Side-chain substitutions in a minibinder against a streptococcal DUF4176 protein

A valine on a strand of the target, a DUF4176 domain-containing protein from Streptococcus, offered a binder both a hydrophobic side chain to lean against and a backbone available for hydrogen bonds. All structures and binding outcomes described here were computed predictions, and none was measured in an experiment.

Target sequence: MAAASRQQLPVGSVVNISDEAANVVIIGQFPVVENDGDKGYYDFVGVTLPIGYDAKTLLFFNKEDINNVIFLGYIDAAFQSFLKEADSFEKETRLQKLKASQARREQDDL

Starting binder, 81 residues: SSLNLLNDGDEFVLKHPIIFQGKPRKVKKLVLEDNKLYAIIEVEGKEVEFIIPVGGFKLSEDVVDQQFIPKEKAAEELLNQ

That valine, target V69, formed backbone hydrogen bonds with binder K58 and S60. Nearby, binder F57 lay among target R6, L9, K63, I66 and V69, while V63 and Q67 on the binder's second helix covered target V69 through L72. Binder F50 and I51 met the target helix around Q80. Each round applied substitutions to the working design, the best binder up to that point, and was judged against it.

Round 1. I to T at position 51 left the ranking essentially unchanged. Both versions of this strand residue touched target L83 and hydrogen-bonded to target Q80. That bond used the binder's backbone, which may explain why a smaller, more polar side chain was tolerated. Isoleucine stayed.

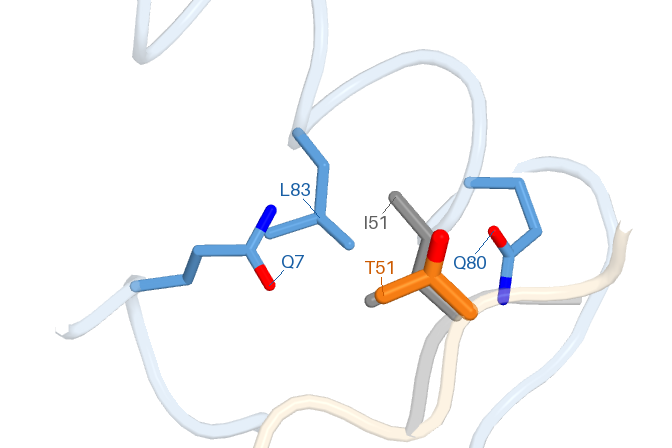
I to T at binder position 51 near target Q80 and L83, with the old side chain gray, the new one orange and target residues blue. These views use one predicted model apiece and draw its polar contacts as dashes; the description keeps to bonds found in a majority of the models.

Round 2. D to M at position 62 was predicted to weaken binding and was dropped. The aspartate, on the second helix, had only grazed target I70, and the variant could not be placed reliably on the target. So faint a contact did not explain the loss.

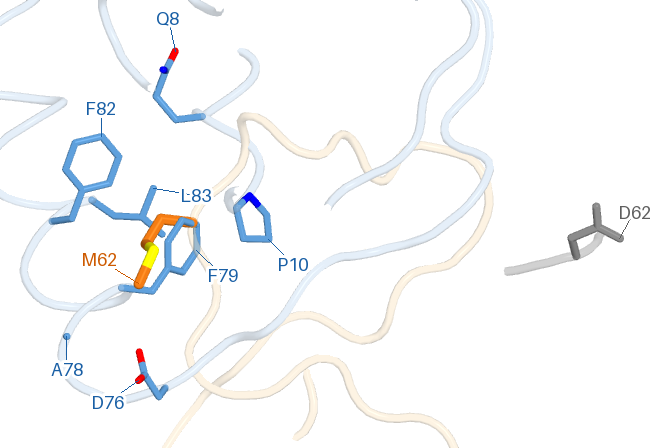
D to M at position 62, overlaid on the earlier pose, with target Q8, P10, D76 and F79.

Round 3. P to W at position 53 and G to A at position 55 together ranked lower and were discarded. In this binder loop, P53 had rested against target L9 and F79, while G55 brushed target R6. The variant's placement was uncertain. Tryptophan may have been too bulky, but its effect was not separated from alanine's.

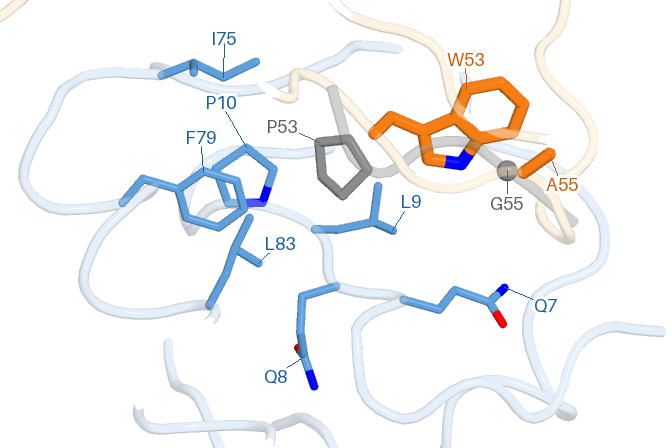
P to W at position 53 and G to A at position 55, with target L9 and F79.

Round 4. I to K at position 18, I to Y at position 19 and F to V at position 57 were computed to be unfavorable and were not kept. The two strand isoleucines had only skimmed target Y74 through D76, whereas binder F57 was extensively engaged. Losing its ring was a plausible cause, though the combined variant gave no dependable complex to inspect.

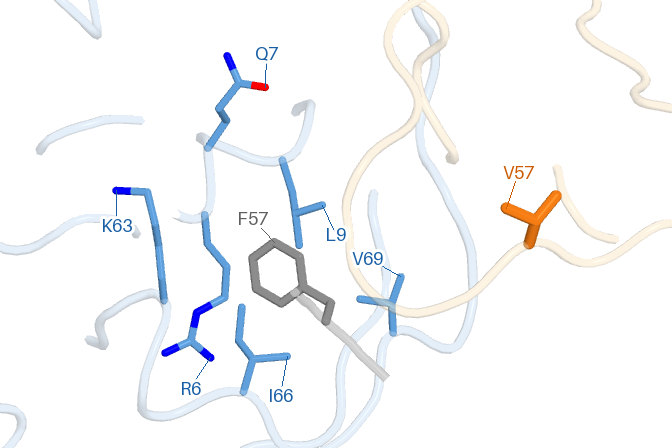
F to V at position 57, overlaid on the earlier pose, with target R6, L9, I66 and V69.

Round 5. E to T at position 49, P to R at position 53 and L to Y at position 59 lowered the ranking, so the working design stood. Binder E49 had lightly touched target Q80, P53 had met target L9 and F79, and L59 had leaned on target V69. A charge beside hydrophobic residues could have been costly, but the new contacts were unresolved.

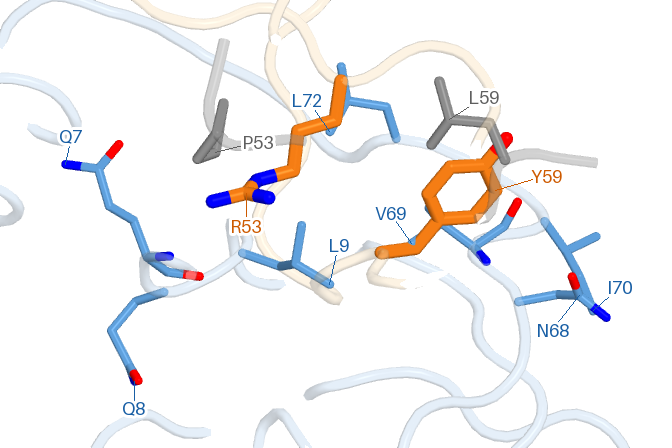
P to R at position 53 and L to Y at position 59, overlaid on the earlier pose, with target L9 and V69.

Round 6. I to M at position 52 weakened predicted binding and was set aside. This loop isoleucine had made marginal contact with target L72 and I75, and the variant had no clear binding arrangement. An unbranched, flexible side chain may have supported the loop less well.

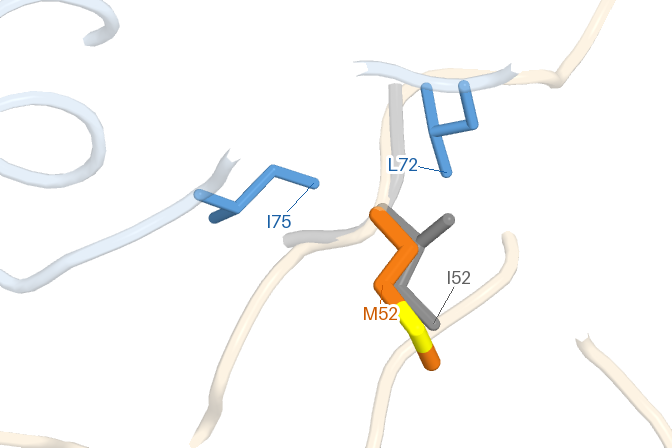
I to M at position 52, with target L72 and I75.

Round 7. G to V at position 55 was predicted to strengthen binding greatly and entered the working design. Glycine had grazed target R6, and valine merely grazed target S5 and R6, so contacts did not account for the gain. Valine allows fewer backbone conformations than glycine and may have steadied the loop.

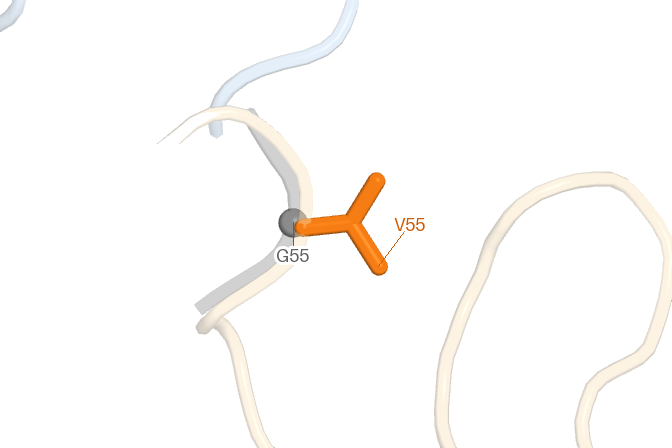
G to V at position 55, with no target residue near enough to be drawn.

Round 8. N to Y at position 35, F to I at position 57 and K to S at position 58 ranked far lower and were rejected. Binder N35 had scarcely reached target S5, but F57 had occupied the patch around target L9 and I66, and K58 had lain against target N68. No reliable complex emerged. As in round 4, the missing ring was a suspect, without being isolated.

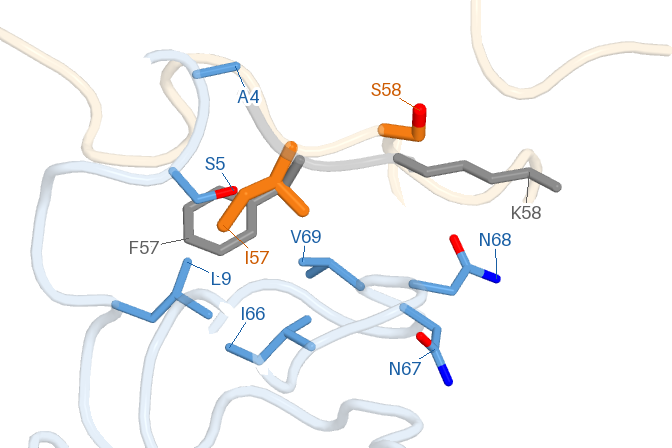
F to I at position 57 and K to S at position 58, with target L9, I66, N68 and V69.

Round 9. N to E at position 35, F to Y at position 57 and L to I at position 59 were computed to be favorable, and all were carried forward. Binder Y57 kept the ring's contacts except target K63 and added a hydrogen bond to the backbone of target Q7. Binder E35 met target M1, while I59 only brushed target N68 and V69. Tyrosine's hydroxyl may have helped by adding a polar anchor to the ring, but the credit belonged to the three loop substitutions together.

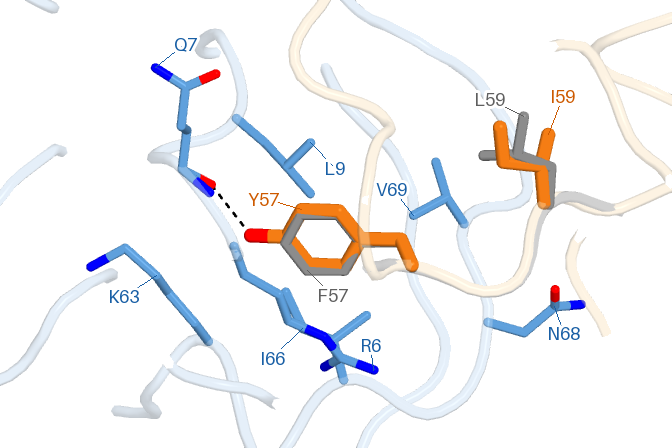
F to Y at position 57 and L to I at position 59, with target R6, Q7, L9 and V69.

Round 10. I to V at position 18, I to T at position 51 and Q to K at position 67 sharply weakened predicted binding and were dropped. Binder V18 had no lasting target contact, and T51 added a hydrogen bond to target Q80. Binder K67 still touched target L72 but lost the bond to its backbone and the contact with target F71. Elsewhere, binder P53 gained target Q7 and binder I52 lost target I75. Since threonine had been neutral in round 1, lysine seemed the likeliest cause.

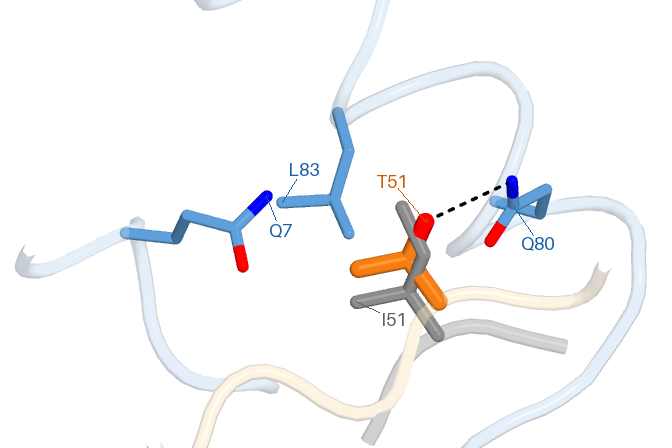
I to T at position 51, with target Q7, Q80 and L83.

Round 11. Q to N at position 67 ranked far lower, and glutamine stayed. Asparagine hardly reached target L72, losing both the hydrogen bond to its backbone and the packing against target F71. It carries the same amide on a chain one carbon shorter, which suggested that reach mattered.

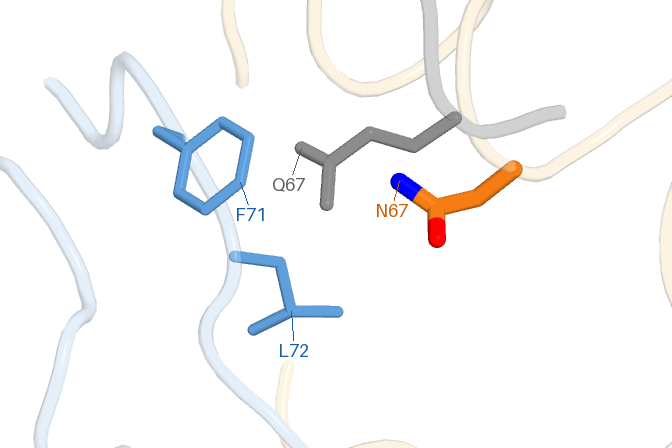
Q to N at position 67, with target F71 and L72.

Round 12. I to Y at position 52 was computed to be highly unfavorable and was not adopted. Isoleucine had rested on target I75, and tyrosine touched both I75 and target L72. The contacts left the loss unexplained, although a large ring may have strained the loop.

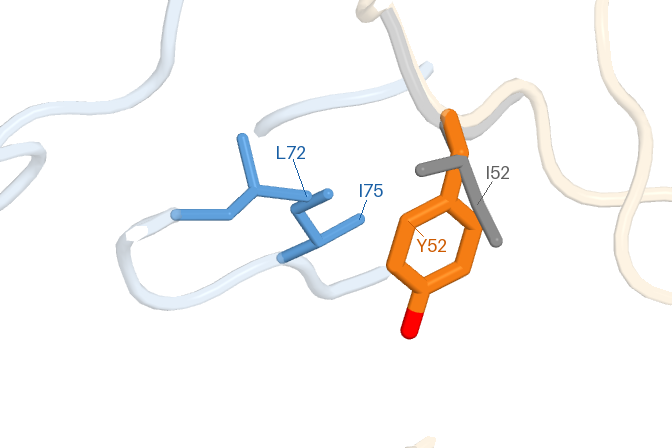
I to Y at position 52, with target L72 and I75.

Round 13. S to P at position 60 was predicted to weaken binding severely and was discarded. This loop serine had hydrogen-bonded to target N68, V69 and I70, whereas proline simply lay against N68. Binder V63 also lost target V69 and F71, and binder F50 lost target A77. Proline has neither a backbone NH nor a hydroxyl, which probably undid the pairing with the target strand.

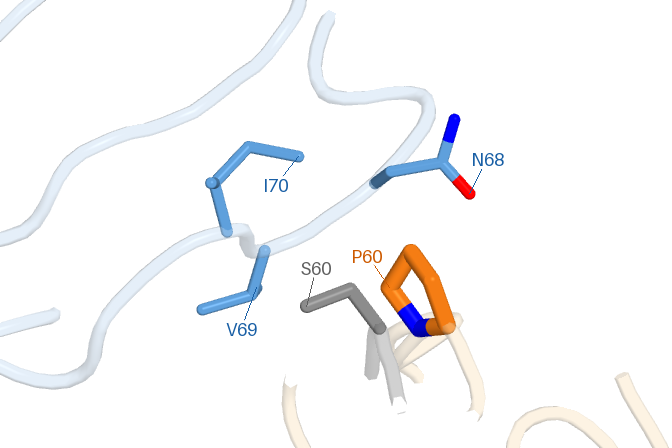
S to P at position 60, with target N68, V69 and I70.

Round 14. K to Q at position 36 ranked about level with the working design, which kept lysine. On this binder strand, glutamine turned a glancing contact with target Q7 into a hydrogen bond. Such bonds compete with water, perhaps explaining the lack of benefit.

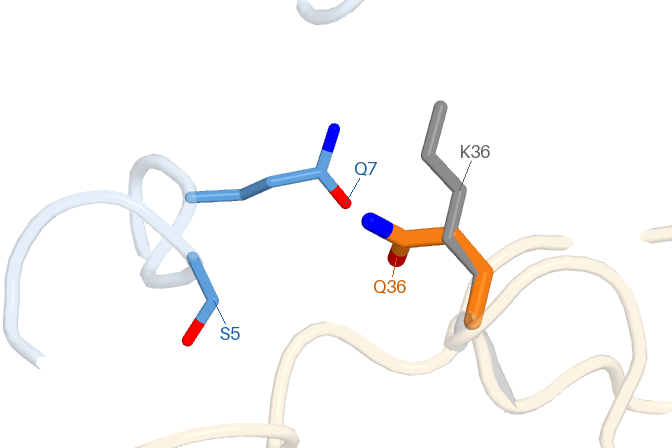
K to Q at position 36, with target S5 and Q7.

Round 15. Y to R at position 57 ranked much lower and was rejected. Tyrosine had nestled among target R6, L9, I66 and V69 while bonding to Q7, and the arginine variant could not be positioned with confidence. A flexible cation was probably a poor match for a largely hydrophobic patch flanked by target R6 and K63.

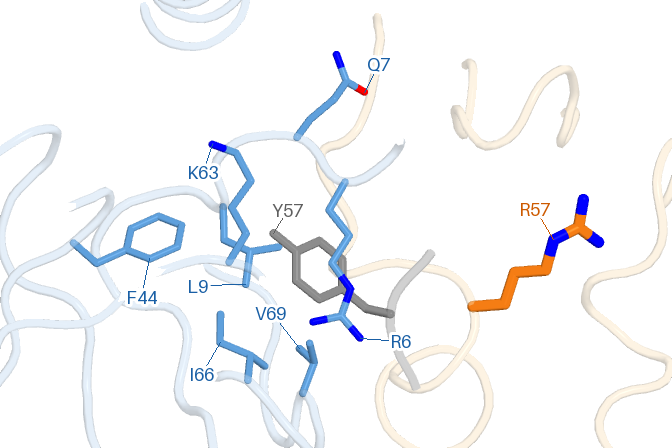
Y to R at position 57, overlaid on the earlier pose, with target R6, L9, K63 and V69.

Round 16. I to L at position 52 and V to L at position 54 were predicted to strengthen binding, and both joined the working design. Binder L52 reached target L72 as well as I75, L54 retained contact with target L72, and S60 gained packing against target I70. Tyrosine had reached the same pair in round 12, so shape seemed to matter more than contact alone. Neither leucine was tested separately.

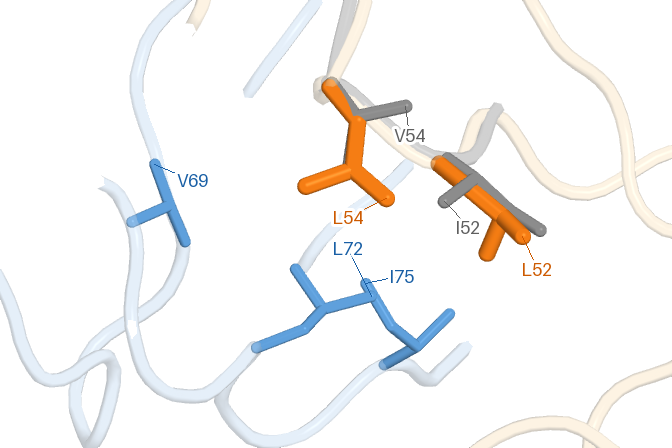
I to L at position 52 and V to L at position 54, with target V69, L72 and I75.

Round 17. P to R at position 53 and Q to M at position 66 were computed to be strongly unfavorable and were left out. Binder P53 had sat against target Q8, L9 and F79, while Q66 on the helix only skimmed target F71. The new arrangement was uncertain. Losing the rigid, well-packed proline seemed the more probable cause.

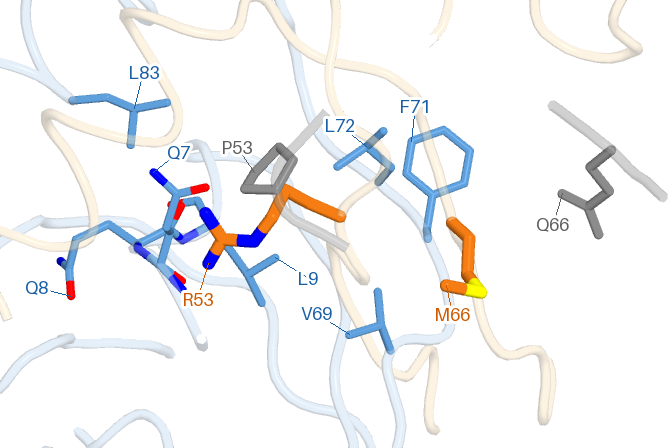
P to R at position 53 and Q to M at position 66, overlaid on the earlier pose, with target Q8, L9 and F71.

Round 18. Q to L at position 67 greatly weakened predicted binding and was not kept. Leucine touched target L72 but could not bond to its backbone, and it lost target F71. Binder Q66 took over both interactions and S60 gained a bond to the backbone of target I70. However, binder L52 lost target L72 and I75, and P53 lost target Q8, suggesting that the rearrangement came at the loop's expense.

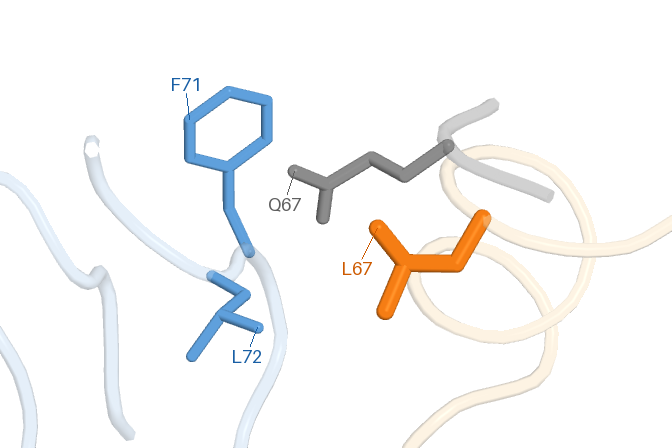
Q to L at position 67, with target F71 and L72.

The best design was that of round 16, which ranked far higher than the start and had a confidently predicted interface. It carried the new residues E35, L52, L54, V55, Y57 and I59.

Final binder: SSLNLLNDGDEFVLKHPIIFQGKPRKVKKLVLEDEKLYAIIEVEGKEVEFILPLVGYKISEDVVDQQFIPKEKAAEELLNQ

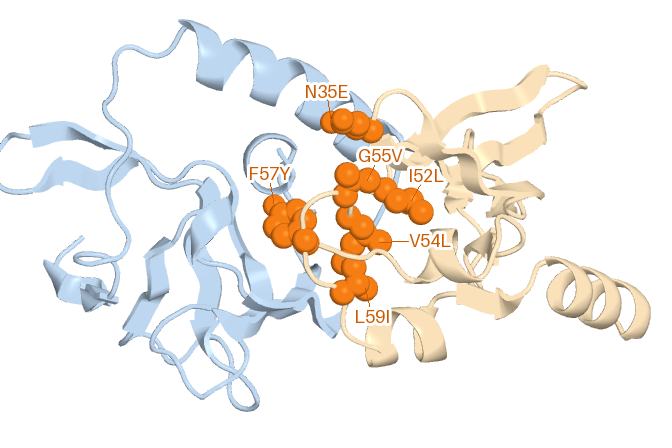
The final complex, with the target pale blue, the binder pale orange and side chains that differ from the start as orange spheres.

For this target, the predictions favored a binder that hydrogen-bonded to the target's backbone while covering the hydrophobic side chains beside it. Binder K58 and S60 paired with target V69, and V63 lay over the same strand. Binder position 57 did best with an aromatic ring, and position 67 with glutamine, whose amide reached the backbone of target L72. Binder F50 and I51 held the helix around target Q80, with threonine tolerated at 51.

In the binder loop, the predictions favored valine over glycine at 55 and leucines together at 52 and 54. They disfavored methionine or tyrosine at 52, arginine at 57, proline at 60, methionine at 62, and asparagine or leucine at 67. Every variant lacking binder P53 also ranked lower, though always alongside other substitutions.